# Substitutions in a nanobody directed at a DUF6894 family protein

The target's only cysteine lay beside an aspartate, in a loop of a binding site that also included hydrophobic strand residues and a helical surface bearing glutamates. The target was a DUF6894 family protein from an unclassified Microvirga, or possibly one domain of it, and the binder was a nanobody of 116 residues. All structures and outcomes were computed, and none was confirmed by experiment.

Target sequence: MLYFFHVQLKEDVVCDTSGVELPDIESARSIALQSARELVAEAVRLGRDTDFEAILVADVHGSPIIHVAAGDVVPNSLRHQTRSPALL

Starting nanobody: EVKLVESGGGLVQPGGSLRLSCAASGSISLLRGIGWYRQTPGKQRDLVADIIFGEITNYGDSVKGRFTISRDNTKNTVYLQMNSLKPEDTAVYYCYGKTYYNPEYWGQGTQVTVSS

The predicted pose of the binder on its target:
Amino acid sequence: MLYFFHVQLKEDVVCDTSGVELPDIESARSIALQSARELVAEAVRLGRDTDFEAILVADVHGSPIIHVAAGDVVPNSLRHQTRSPALL
Amino acid sequence: EVKLVESGGGLVQPGGSLRLSCAASGSISLLRGIGWYRQTPGKQRDLVADIIFGEITNYGDSVKGRFTISRDNTKNTVYLQMNSLKPEDTAVYYCYGKTYYNPEYWGQGTQVTVSS
């Protein structure tokens, strides 16, 4: 089946006009997760904030079927707020 | 900005082999797709091969089974191994990359000539 991988930014959406032929929705989910991880990991590596908000997967009808937020790919233990610096 | 630099083009006899390289000036993990197009005089650029989402390979019909695309993320480099070359493969080969954020990048091209 054909799936479209859009990139949601703070003030824009980068639309996928070509799509990708994949065997099933779980393959599309795996790609969306990996794509979000790569974009978040690059922001972390550079020490920068990012405009990236989510990967949006749509079917051939334009119906949204998967949403992977940037926060969804950050492990839960890394998302909780630390009190004053625990080190340094 | 991504900068793409091709190498490995040249003259080869029919049935020979060449390997093209495309070095990127940034992490290729930020490229939604990277690969190769070729252009013969008087024709549009045609897809030769690409890697999308870091894992999915696509090939033009005329090169399937003869060409292999691969990548080395540690060198930010994509390779095109071209085997069983034919005169019809004569073209300028362009490295092409597209980011998740939409800009498209093209190399300057490398000439491949298959002639006896």

Residues are numbered sequentially along each chain, without an antibody numbering scheme. Substitutions always refer to the nanobody, whose binding loops are CDR1, CDR2 and CDR3. Each candidate was built from and compared with the current lead, initially the starting design.

## Phe53Val

Binding was examined for Phe53Val, and the predicted result was a large loss. In CDR2, Phe53 had packed against the target's Phe5, Val20 and Ile31, whereas the candidate could not be placed reliably. Valine is hydrophobic too, but probably too short to span this patch between strands and helix.

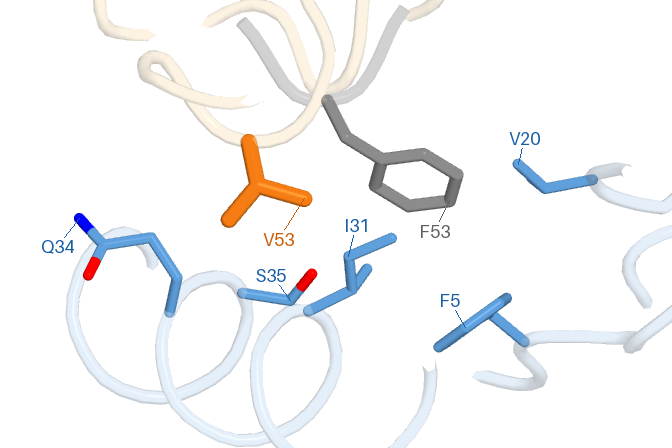
Phe53Val near target Phe5, Val20 and Ile31, with the old side chain gray, the new one orange and target residues blue. Only one of the repeated predictions is pictured each time, with dashes for its possible hydrogen bonds; the text follows the consensus of the predictions, so the two can differ.

## Ser27Asn

With Ser27Asn, predicted binding was essentially unaffected. Both serine and asparagine at this CDR1 position only grazed the target's Glu42, so the exchange probably had little to disturb. The lead stood.

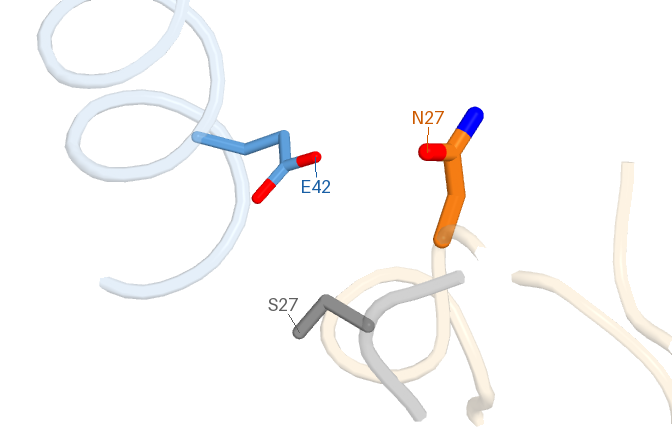
Ser27Asn near target Glu42.

## Ser27Gln + Ser29Asn + Gly33Val

Given these CDR1 substitutions, the nanobody was expected to bind better, and it became the current lead. Gln27 brushed the target's Arg45 as well as Glu42. Asn29 kept serine's hydrogen bond to target Glu38 and added packing against it, while position 33 still made no lasting contact. Elsewhere, the nanobody's Leu30 gained packing on Glu38, and its Ile52 lost packing on target Val20. Closer contact with the helix may have helped, but no single substitution could be credited.

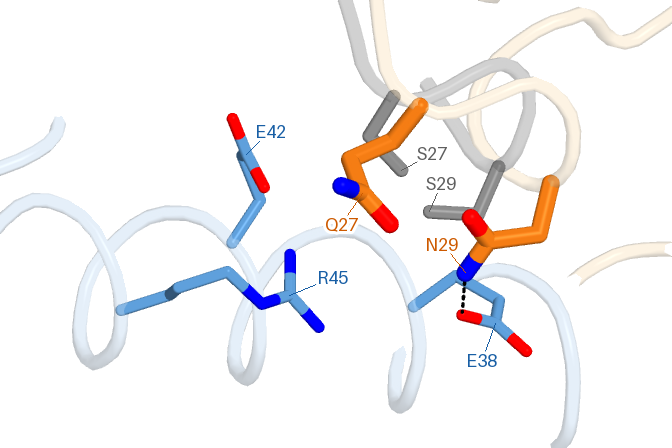
Ser29Asn and Ser27Gln near target Glu38, Glu42 and Arg45.

## Arg32Lys

For Arg32Lys, the computed result was parity with the current lead, which was retained. In that lead, Arg32 of CDR1 only skimmed the target's Phe5 and Asp16, and lysine skimmed Asp16 alone. Keeping a positive charge near the aspartate may explain the tolerance.

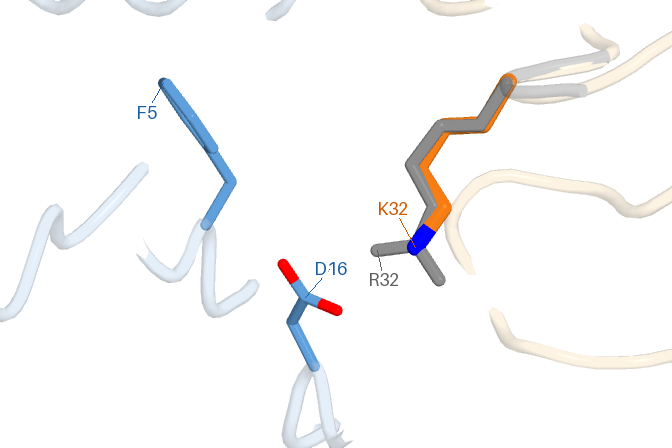
Arg32Lys near target Phe5 and Asp16.

## Leu30Asn + Ile56Trp + Lys98Tyr

This combination sharply diminished predicted binding. Leu30 in CDR1 had rested on the target's Glu38 and Glu42, and Ile56 in CDR2 on its Leu22, while Lys98 in CDR3 had no persistent contact. The candidate yielded no dependable complex. Lost nonpolar packing or added aromatic bulk could have been responsible, but the effects were inseparable.

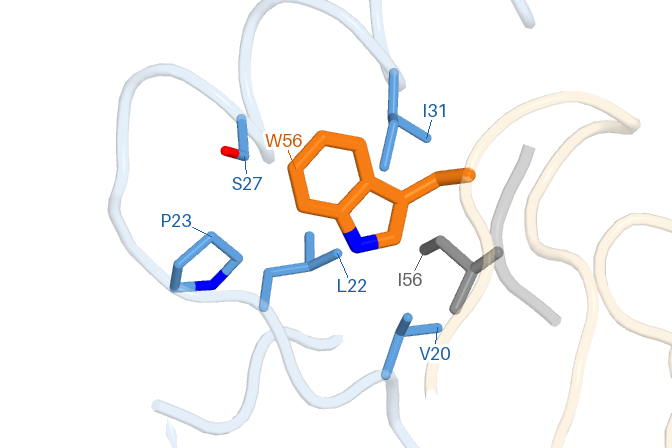
Ile56Trp near target Val20, Leu22 and Ile31.

## Ile56Leu + Tyr100Arg

With this pair, the nanobody was expected to bind far worse. Ile56 had packed on target Leu22, and Tyr100 in CDR3 had packed on target Ser35 and Leu39 while hydrogen bonding to the serine. No reliable binding geometry emerged. Replacing a ring with a flexible, charged chain seemed the likelier cause, although the leucine was not tested alone.

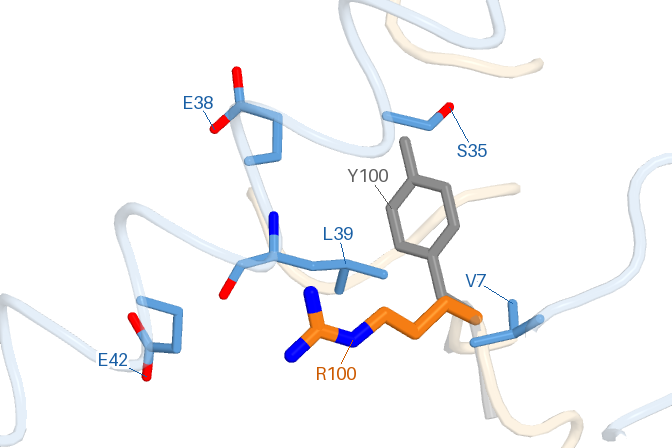
Tyr100Arg laid onto the earlier design's pose, near target Val7, Ser35 and Leu39.

## Tyr100Ser

The predicted result for Tyr100Ser was a large loss, again without a trustworthy placement. This single substitution showed that the position mattered in itself. Serine retains a hydroxyl, but presumably could neither carry it out to the target's Ser35 nor cover Leu39 as the ring had.

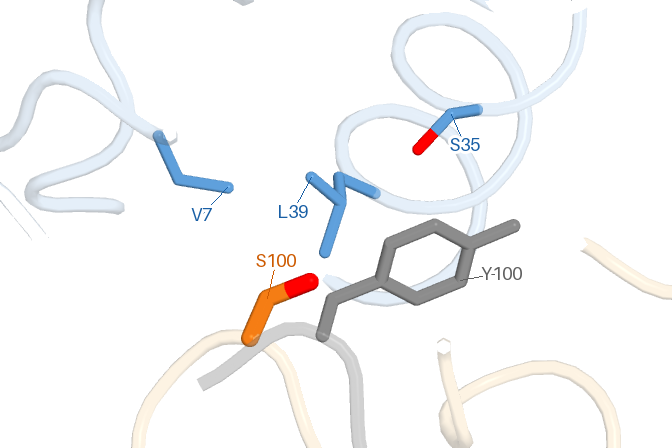
Tyr100Ser near target Val7, Ser35 and Leu39.

## Pro103Asp

Pro103Asp enhanced predicted binding and was carried forward. Neither residue at this CDR3 position made sustained contact with the target, and the nanobody's Leu30 lost its packing on target Glu38. The contacts therefore did not explain the gain. Removing proline's backbone constraint may have let the loop settle differently.

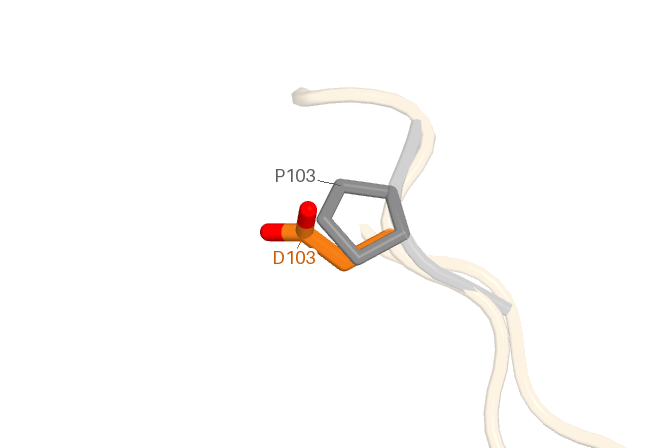
Pro103Asp, with no target residue close enough to be drawn.

## Leu30Arg + Ile56Asn + Tyr101Leu

This candidate was expected to bind much worse than the current lead. Leu30 had packed on target Glu42, and Ile56 had lightly touched target Val20, Leu22 and Ile31. Tyr101 in CDR3 had covered the target's hydrophobic Val7, Leu9 and Leu39. No credible complex remained. Losing that ring was a plausible cause, though the two polar replacements may also have contributed.

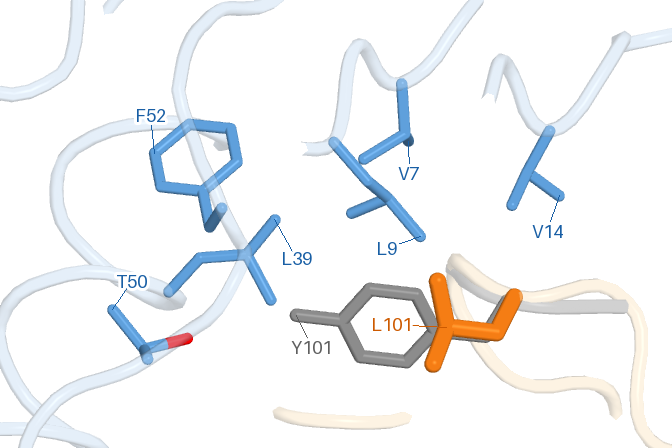
Tyr101Leu laid onto the earlier design's pose, near target Val7, Leu9 and Leu39.

## Leu30Ile + Tyr100Phe + Asn102Tyr

Here the computed result was a large loss. Ile30 packed on target Glu42 as leucine had. Phe100 still lay against target Ser35 and Leu39 but, lacking a hydroxyl, gave up the hydrogen bond. In CDR3, Asn102 had packed on target Val14 and hydrogen bonded to the backbone of Cys15. Tyr102 kept Val14, added packing on Asp16 and bonded instead to the backbone of Phe5. The new contacts evidently did not compensate, suggesting that one or both original hydrogen bonds mattered.

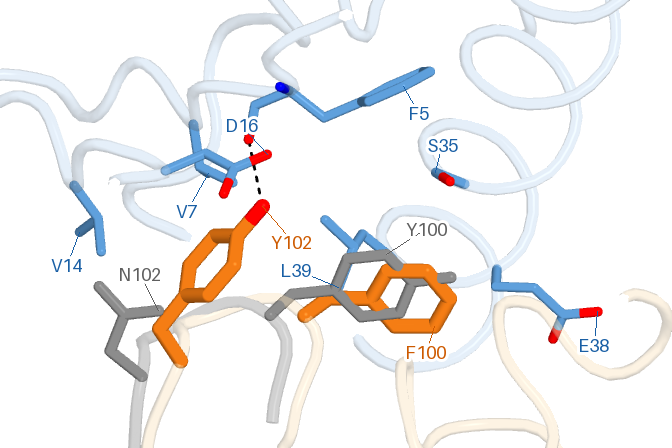
Tyr100Phe and Asn102Tyr near target Phe5, Val14, Asp16, Ser35 and Leu39.

## Leu30Ile + Gly54Phe

This pair enhanced predicted binding and gave the new lead. Ile30 again preserved the packing on target Glu42. In CDR2, Gly54 had made no regular contact, whereas Phe54 lay against the target's helical Gln34, Ser35 and Glu38. Polar side chains have carbon portions on which a ring can rest, so this added surface was the likely source of the gain, although neither substitution was isolated.

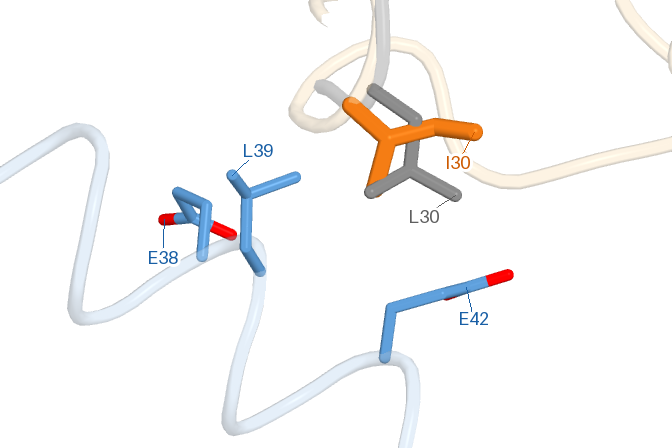
Leu30Ile near target Glu38, Leu39 and Glu42.

## Arg32His

With Arg32His, the nanobody was expected to bind worse. In the current lead, Arg32 formed a salt bridge with target Asp16, but histidine kept no stable contact. Being shorter and mostly uncharged at neutral pH, it probably lacked the reach and charge that arginine and lysine share.

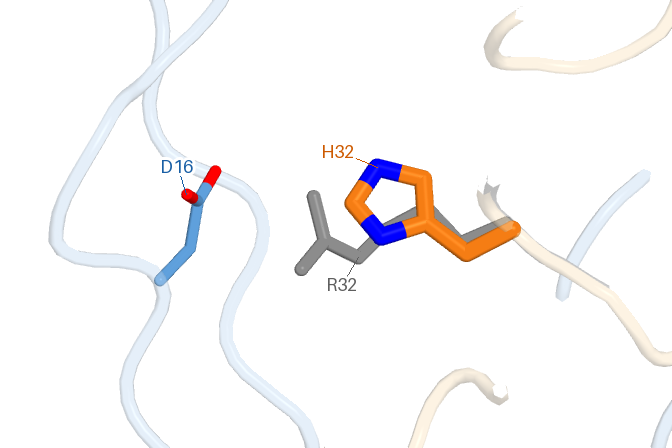
Arg32His near target Asp16.

## Gln27Tyr + Arg32Asn

The predicted result for this pair was a loss. Gln27 had packed on target Arg45, whereas Tyr27 packed on Glu42, and the nanobody's Ile30 gained contact with target Leu39. Asn32 lost the salt bridge to Asp16. That fitted the histidine result, though the tyrosine's share remained unknown.

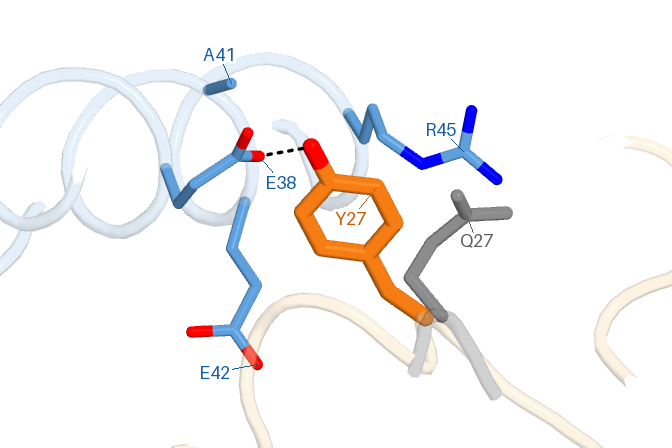
Gln27Tyr near target Glu38, Glu42 and Arg45.

## Phe53Met + Phe54Val + Tyr101Leu

Predicted binding was greatly diminished by these substitutions. On the target, Met53 kept Phe5 and Ile31 but lost Val20, Val54 retained only Gln34, and Leu101 only Leu9. The nanobody gained hydrogen bonds from Asn29 to target Glu38 and from Arg32 to the backbone of target Phe5, and its Glu55 packed on target Ile31. These additions apparently could not replace the surface covered by the rings.

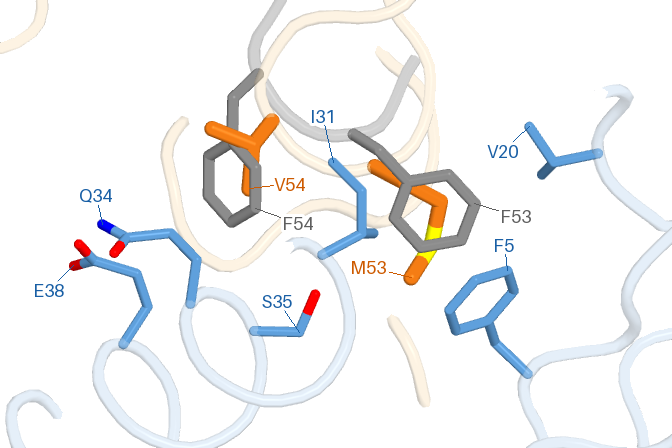
Phe53Met and Phe54Val near target Phe5, Val20, Ile31, Gln34, Ser35 and Glu38.

## Ile52Tyr + Tyr101Phe

Given this pair, the nanobody was expected to bind far worse. Tyr52 in CDR2 packed on target Val20 as isoleucine had, while Phe101 held target Leu39 but lost Val7 and Leu9. Either the missing hydroxyl or the extra bulk at position 52 might have shifted the ring away from those strand residues.

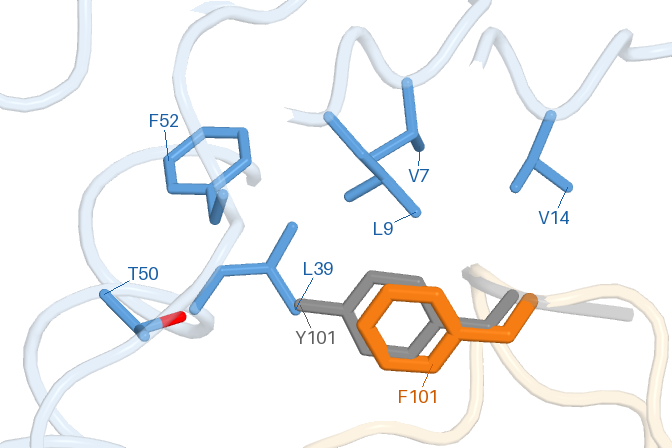
Tyr101Phe near target Val7, Leu9 and Leu39.

## Phe53Ser + Tyr100Phe + Tyr101Trp

For this combination, the computed result was a large loss. Ser53 kept only Ile31 of its former target partners. Phe100 added packing on target Val7 but lost the hydrogen bond to Ser35, and Trp101 kept target Leu9 and Leu39 but lost Val7. The nanobody's Ile56 gained packing on target Leu22. Shrinking position 53 had been costly before, so the CDR3 changes could not be judged separately.

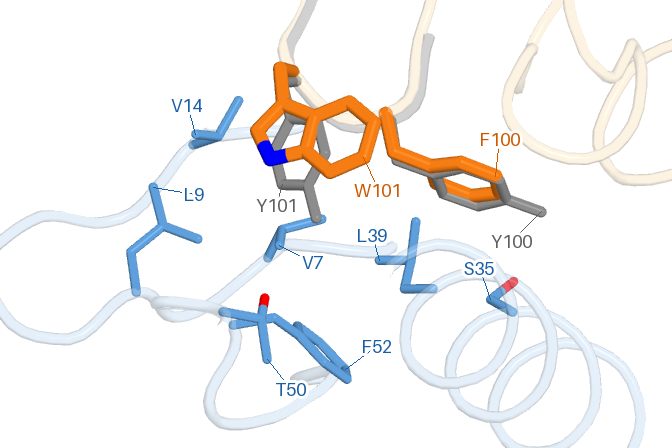
Tyr100Phe and Tyr101Trp near target Val7, Leu9, Ser35 and Leu39.

## The final design and what the predictions favored

The best design carried Ser27Gln + Ser29Asn + Leu30Ile + Gly33Val + Gly54Phe + Pro103Asp. It was predicted to bind far better than the starting nanobody, with a confidently modelled interface.

Final sequence: EVKLVESGGGLVQPGGSLRLSCAASGQINILRVIGWYRQTPGKQRDLVADIIFFEITNYGDSVKGRFTISRDNTKNTVYLQMNSLKPEDTAVYYCYGKTYYNDEYWGQGTQVTVSS

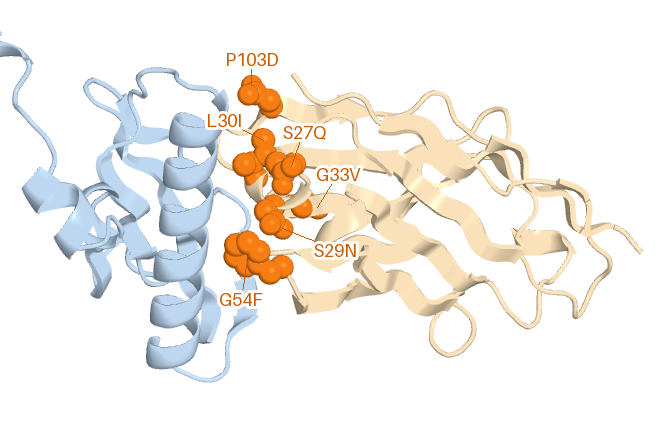
The final complex, with the target pale blue, the nanobody pale orange and side chains that differ from the start as orange spheres.

The predictions favored an aromatic core. The nanobody's Phe53 spanned target Phe5, Val20 and Ile31, and its Tyr100 combined packing on target Leu39 with a hydrogen bond to Ser35. Single substitutions supported both choices. Tyr101, over target Val7, Leu9 and Leu39, and Phe54, against target Gln34, Ser35 and Glu38, were supported only by combined changes.

Around this core, the predictions favored a long, positive side chain at position 32 facing target Asp16. Gln27, Asn29 and Ile30 lined the target's helix at Arg45, Glu38 and Glu42, respectively. Ile52 rested on target Val20, and the compact, polar Asn102 bonded to the backbone of target Cys15. Aspartate was preferred to proline at position 103 despite having no steady contact.

The changes to avoid, by these predictions, were shrinking the core rings and removing the charge at position 32. Even other aromatics at positions 100 and 101 appeared only in candidates predicted to bind much worse, so both tyrosines were best retained.